User: What surface does the binder cover on this thioredoxin fold domain-containing protein from Feifania hominis?

Target: MIQTSARPVVIDFTCEHSAPCELLSPILETMSRDAAGRIGFYQINVERERELARKLSVTSIPTVMLYADGELVTKSVGYKPKDVLQDILYSELP

Starting binder: NESESEFWIFIYSNDSSVEFVIDMSTIKRLIRLLDNGDFKKLYKVIKEELEEQKDNFDVDVDDPEVFEELFQFFIDLLRVLRKILEQ

Folding the sequences together gives this model.
């Protein structure tokens, strides 16, 4: 049986050719290593996925979203340095 | 040409990240398999997607332990994407 409870999920909705998006990638990589598999970190390129961006109400890139138990818990719009992003995302984890 | 829409996924695990390209139609198919509990076919389709692109990876997706980790990360992502697409 697959696990009955999912780990929290962080998704960076990003693009390839934007300096703010490129600066955020190594921050997410570092946060992923620190989490050691307790939180899943993903990047999704939404440059060509306008329907997905509309459903998520993503109006600015990059946007990072945290999901826990299948529900959106918080989001962070725009580039943030690591300590700020951690505070935004982790303050909302149960 | 809707089939050319690209859905880039980066999965971060420990010391490596895996980038692969998968289209929205395949994501929707995987979500249907997850909803139906068809885990054998879900496993097979995800394995085929990873194997098709394995030359782009710095990790050995043929290693069963590596694949099982990536598969679980992928399942966790699919559950979130399912919720998003249902809205």
């Amino acid at each position: 049986m697959i696990q009955t409870s999912a780990r929290p999920v962080v998704i960076d909705f990003t693009c390839e050719h934007s300096a703010p998006c490129e600066l955020l990638s190594p921050i997410l990589e570092t946060m992923s290593r620190d989490a050691a598999g307790r939180i899943g970190f993903y990047q999704i390129n939404v440059e060509r996925e306008r329907e997905l961006a509309r459903k998520l109400s993503v109006t600015s890139i990059p946007t990072v979203m945290l999901y826990a138990d299948g529900e959106l818990v918080t989001k962070s719009v725009g580039y943030k340095p690591k300590d700020v992003l951690q505070d935004i995302l982790y303050s909302e984890l149960p | 040409n809707e089939s050319e829409s690209e859905f880039w996924i980066f999965i971060y695990s420990n010391d490596s990240s895996v980038e692969f390209v998968i289209d929205m139609s395949t994501i929707k198919r995987l979500i249907r398999l997850l909803d139906n509990g068809d885990f054998k076919k879900l496993y097979k389709v995800i394995k085929e997607e990873l194997e098709e692109q394995k030359d782009n990876f710095d990790v050995d997706v043929d290693d069963p332990e590596v694949f099982e980790e990536l598969f679980q990360f992928f399942i966790d992502l699919l559950r979130v994407l399912r919720k998003i697409l249902e809205q």

Reply: The first strand of this 87-residue minibinder runs alongside the target strand bearing F41 to N45. Its third helix lies across the target's R7, V9, I11, Y42 and Y67, reaching L52, K55 and L56. All structures and outcomes here come from modeled complexes, with nothing measured. Each design is compared with the template, the best sequence up to that point.

User: What does F7W/D76L do to the starting binder?

Reply: It gives a poorer predicted binder. Binder residue 7 leaves the target's I44 and L52 for R48, while residue 76 trades its salt bridge with target R7 for contact with V9, Y67 and G70. The whole binder shifts, losing strand contacts with target Y42 and Q43. Tryptophan may be too bulky here, but either replacement could be responsible.

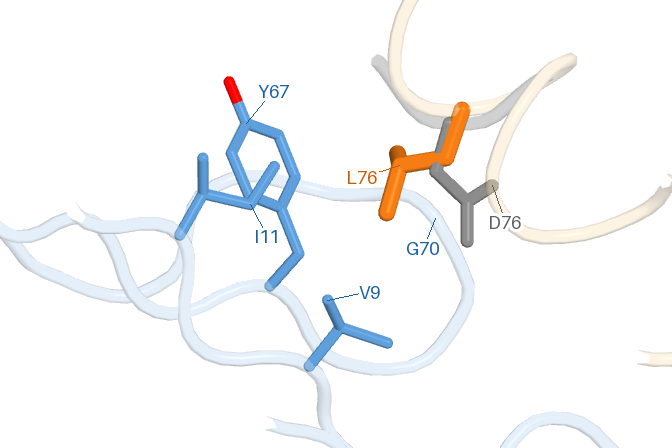
D76L near target V9, I11, Y67 and G70, with the old binder overlaid on the new pose, the old side chain gray, the new one orange and target residues blue. Throughout, dashed lines are the polar contacts of just the one model drawn; the text goes by what most predictions agree on, which may be fewer bonds.

User: And E6K/I9L?

Reply: The prediction is essentially unchanged, so the template stays. Binder K6 cannot keep glutamate's salt bridge to target R48, while L9 sits more closely against target Q43. Either both changes matter little or they offset each other.

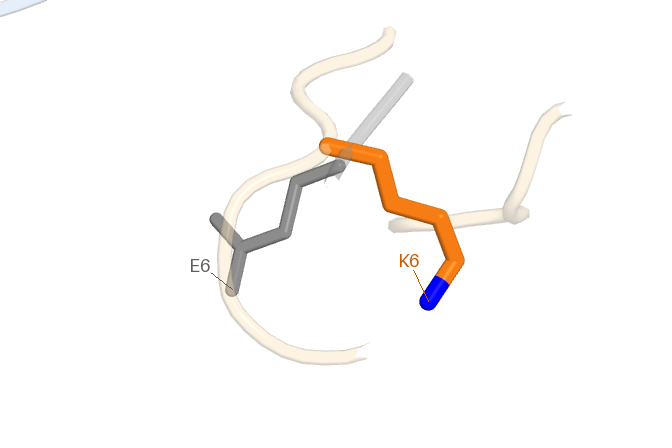
E6K, with the old binder overlaid on the new pose and no target residue near enough to draw.

User: How does N14M/L77Y fare?

Reply: The calculation strongly disfavors it. Binder residue 14 loses only a glancing touch of target A36. Y77 meets the target's I11 and Y42 as leucine does, but the binder's own I11 loses hold of Y42. The larger, more polar ring plausibly crowds this hydrophobic junction, though its effect is not isolated.

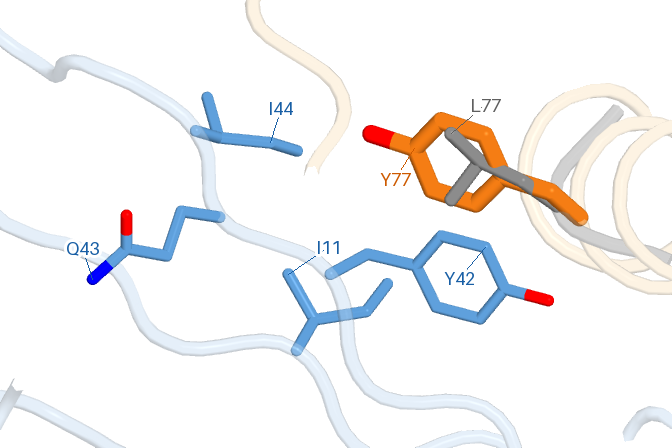
L77Y beside target I11, Y42, Q43 and I44.

User: What about Q72E/F73M?

Reply: This is a better predicted binder and becomes the template. Where glutamine only grazes the target, binder E72 forms a salt bridge with R7. M73 gives up phenylalanine's contacts with target R7 and G40 but keeps its contact and backbone hydrogen bond with Y42. Binder W8 also gains target T14, E16 and Q43. The new charge pair is an appealing explanation, but the replacements share the credit.

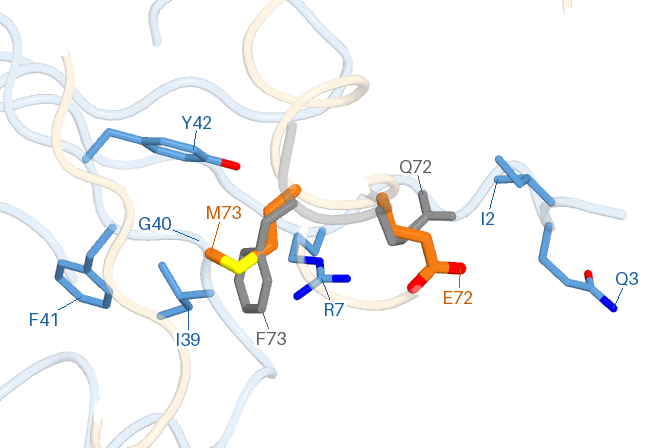
Q72E/F73M with target I2, Q3, R7, G40 and Y42.

User: What happens with I11M/Q87A?

Reply: The pair is disfavored by the calculation. Binder M11 still rests against target Y42, and A87 retains the backbone hydrogen bond to target K55. Elsewhere, the bridge from binder E72 to target R7 disappears. That loss may matter, but the local contacts do not explain it.

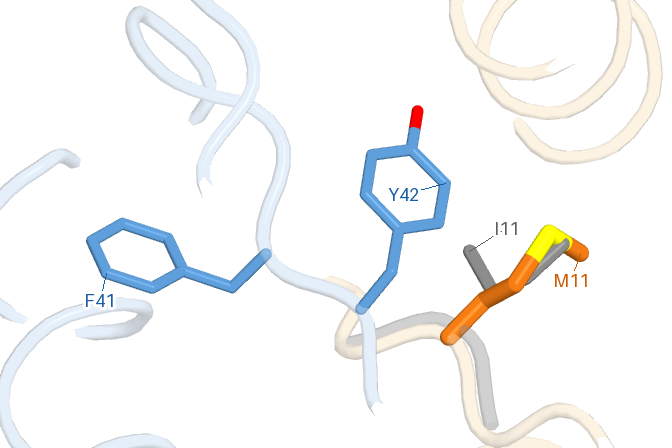
I11M next to target F41 and Y42.

User: And I84A alone?

Reply: It makes a poorer predicted binder. The binder's isoleucine nestles among target L52, L56 and Y67, whereas alanine merely brushes K55 and L56. Nearby, binder V80 loses target I11, and binder L85 loses its backbone hydrogen bond to K55. This hydrophobic patch appears to need more than a methyl group to cover it.

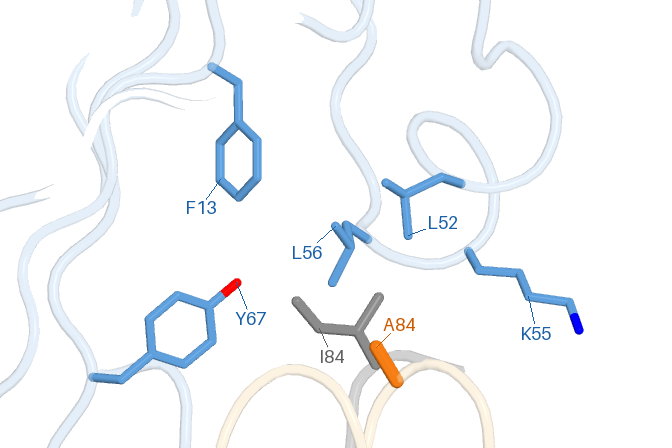
I84A facing target F13, L52, K55, L56 and Y67.

User: What does E4D/W8T change?

Reply: The calculation has no real preference, and the template stands. Binder residue 4 has no lasting target contact in either form. T8 sheds tryptophan's side-chain contacts with target T14, E16, Q43 and N45 but keeps the backbone pairing with N45, while binder S5 gains a hydrogen bond to target E49. The backbone may count for more than the ring at position 8.

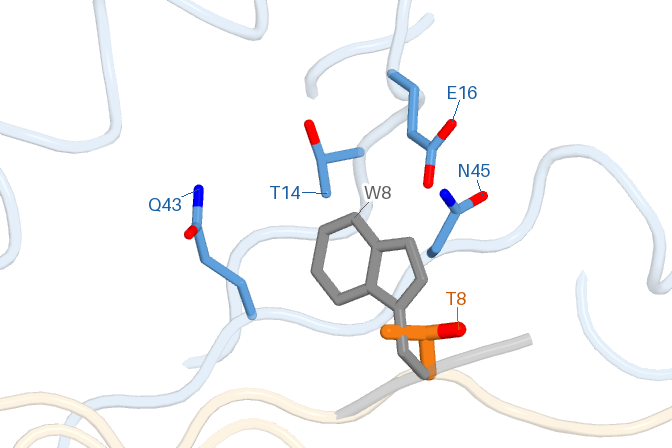
W8T alongside target T14, E16, Q43 and N45.

User: How about L85F/Q87G?

Reply: A poorer predicted binder results. Binder F85 adds contact with target L52 and keeps its backbone hydrogen bond to K55, but G87 loses its own bond to that lysine. Binder W8 and I9 also lose some target contacts. Flexible glycine may loosen the chain end, or the ring may fit awkwardly; this design cannot separate the two.

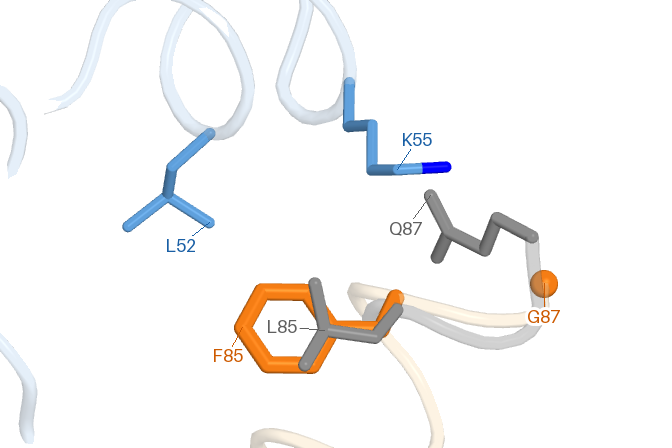
L85F/Q87G near target L52 and K55.

User: What does D76M do by itself?

Reply: It is predicted to bind about as well as the template, which is retained. The salt bridge to target R7 gives way to methionine lying against R7 and V9. Nonpolar contact may compensate, and binder E72 offers the arginine another partner. The charge at 76 thus seems dispensable in this template.

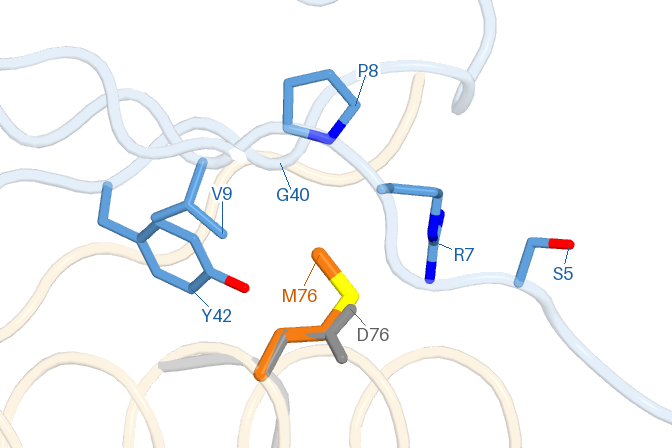
D76M among target R7, P8, V9, G40 and Y42.

User: And I11V/Y12K?

Reply: This design is a far poorer predicted binder. Binder V11 still touches target Y42, but K12 keeps only contact with S32. The tyrosine it replaces spans target L28, E29, S32, F41, Y42 and Q43, with hydrogen bonds to S32, F41 and Q43. Losing a ring that links the target's helix and strand is the likelier cause, although valine may contribute.

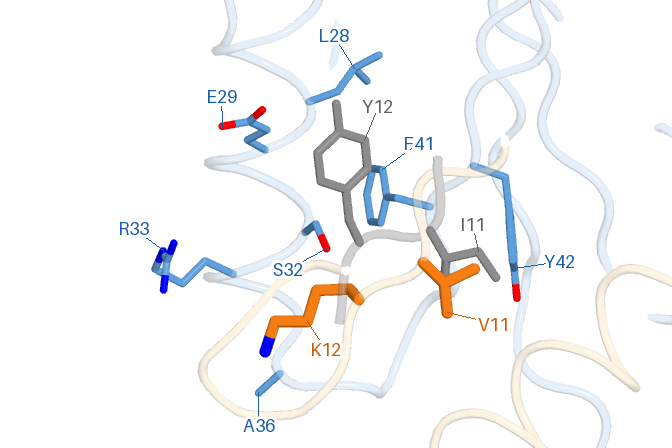
I11V/Y12K with target L28, E29, S32, F41 and Y42.

User: What comes of E68D/L85A?

Reply: The calculation disfavors it. Binder residue 68 loses a faint contact with target I2, and A85 no longer holds target K55 through its backbone. Binder W8 loses contacts too. Alanine keeps the same backbone atoms, so leucine may help position the helix end, but the change at 68 clouds that inference.

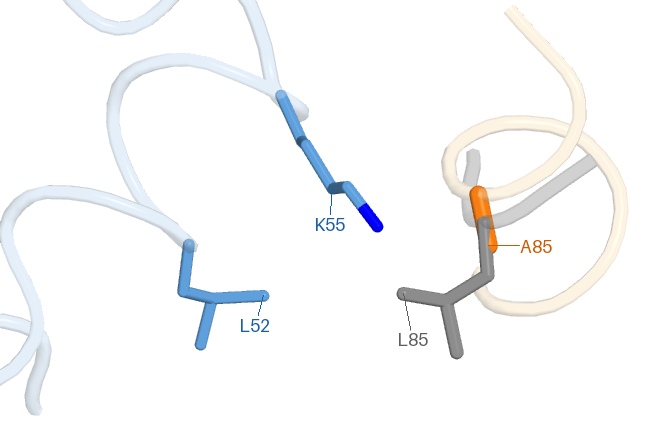
L85A near target L52 and K55.

User: What about F10K?

Reply: F10K is favored by the calculation and joins the template. Binder K10 keeps the backbone pairing with target Q43, although the ring's contact with that residue goes, as does binder Y12's backbone hydrogen bond to target S32. These contacts do not explain the gain. Possibly lysine suits a strand position beside polar Q43 better than a hydrophobic ring does.

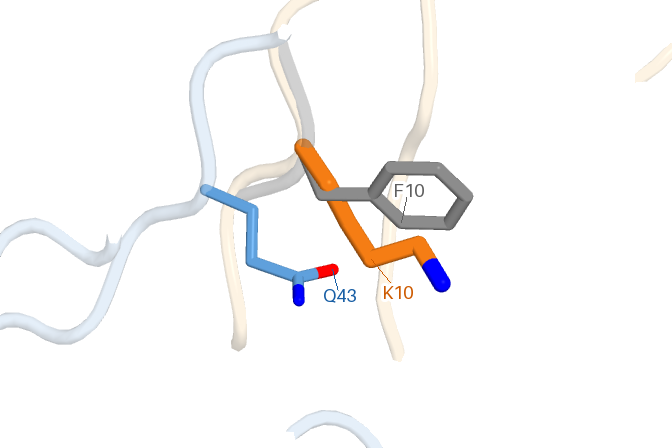
F10K beside target Q43.

User: How does F7Q/E69W compare?

Reply: It is a poorer predicted binder. Binder residue 7 withdraws from target I44 and E49 and only skims E16 and N45, while W69 forfeits glutamate's salt bridge to target R7. Hydrophobic contact and charge pairing go together, so either loss could account for the decline.

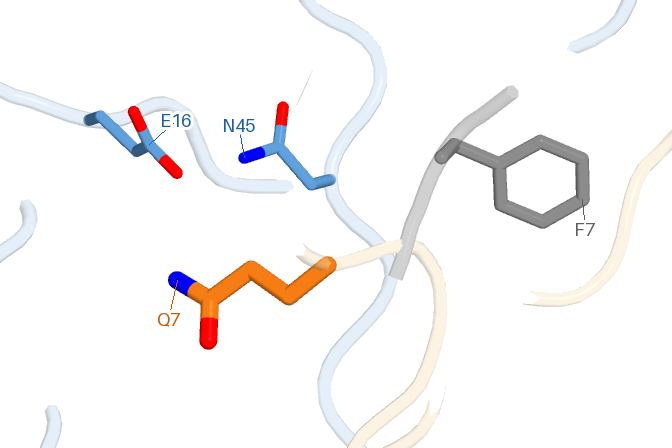
F7Q near target E16 and N45, with the old binder overlaid on the new pose.

User: And P64E/I84M?

Reply: The calculation favors this design, making it the template. Binder M84 keeps target L56 and Y67, releases L52 and reaches F13 and M65. Binder F7 meanwhile moves from target I44 and E49 onto L52. Long, flexible methionine seems to fill the patch more deeply, consistent with alanine's poor showing. Residue 64 makes no persistent target contact, but replacing its proline could affect the helix, so methionine cannot take sole credit.

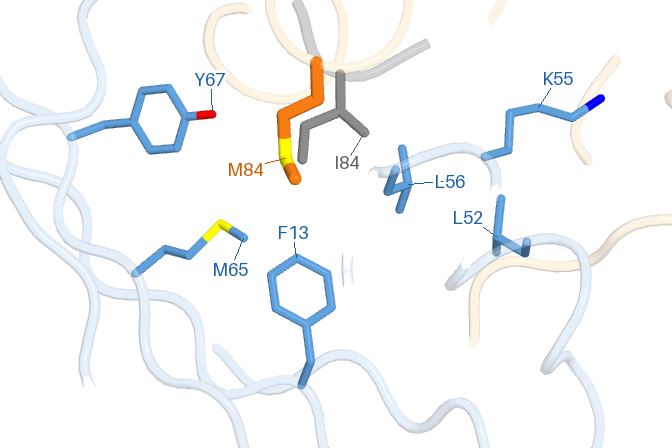
I84M among target F13, L52, L56, M65 and Y67.

User: What does F7M/E72W do?

Reply: It is disfavored by the calculation. Binder M7 contacts target I44 instead of L52, and W72 loses the salt bridge to target R7, only grazing it and I2. Binder M84 also loses target M65. Binder E6 regains its bridge to target R48, evidently without making up the difference. Either replacement may be costly.

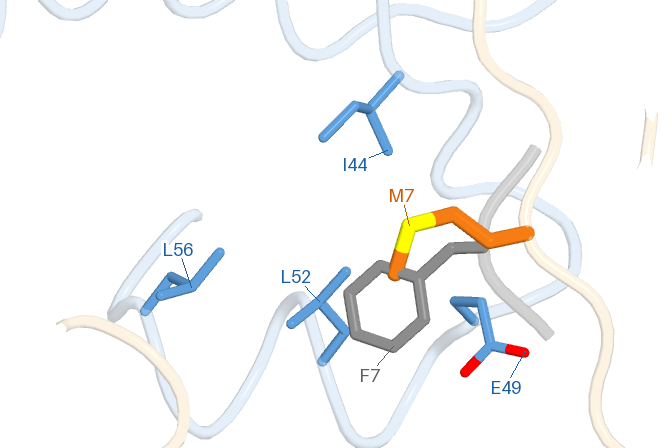
F7M with target I44, E49, L52 and L56.

User: And S5I/F7I?

Reply: The prediction stays about level, so neither replacement is kept. Binder I7 preserves the contact with target L52, and I5 settles against E49, E51, L52 and K55, where serine only brushes E49. Binder W8 and K10 lose side-chain contact with target N45 and Q43, respectively. The added coverage may simply balance those losses.

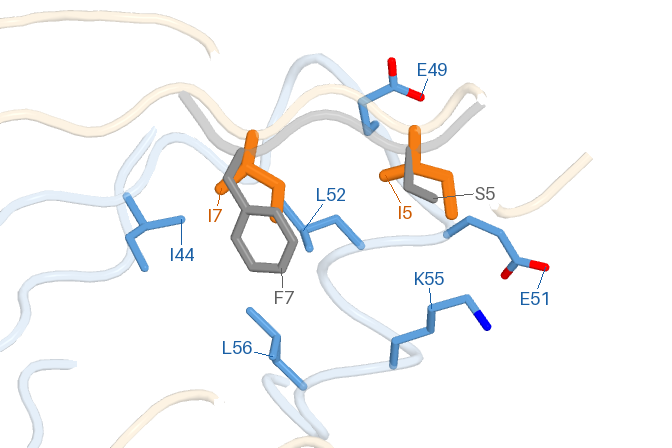
S5I/F7I against target I44, E49, E51, L52, K55 and L56.

User: Which design is best overall?

Reply: The template carrying F10K/P64E/Q72E/F73M/I84M is a far better predicted binder than the starting sequence, and its interface is modeled with confidence.

Final binder: NESESEFWIKIYSNDSSVEFVIDMSTIKRLIRLLDNGDFKKLYKVIKEELEEQKDNFDVDVDDEEVFEELFEMFIDLLRVLRKMLEQ

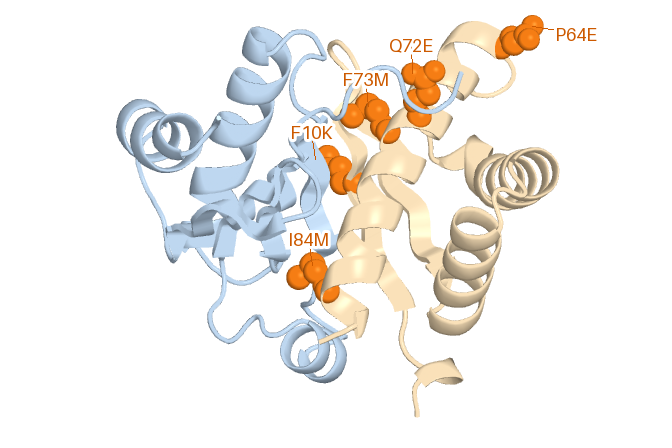
The whole final complex, with the target pale blue, the binder pale orange and side chains that differ from the start shown as orange spheres.

User: What does this target want from a binder?

Reply: The predictions favor a strand paired with the target's F41, Q43 and N45 through the backbones of binder residues 12, 10 and 8. Tyrosine at 12 appears central, while position 10 prefers lysine to phenylalanine, and 8 tolerates threonine in the pair tested. Favored designs keep isoleucine at binder position 11 against target Y42 and phenylalanine at 7 near target L52; isoleucine at 7 holds level when paired with S5I.

Along the helix, the predictions favor hydrophobic side chains of moderate size: binder M73, L77 and V80 over the target's Y42, I11 and V9, then M84 reaching toward F13 and M65, with L85 against L56. They also favor acidic residues at binder positions 69 and 72 facing target R7, whereas 76 accepts methionine as well as aspartate.

The clearest thing to avoid is shrinking binder residue 84 to alanine. Designs with lysine at 12 or tyrosine at 77 are the most strongly disfavored, and those with tryptophan at 7, 69 or 72, or with alanine or phenylalanine at 85, also fall behind. Each of these comes with a second replacement, so those warnings are less certain.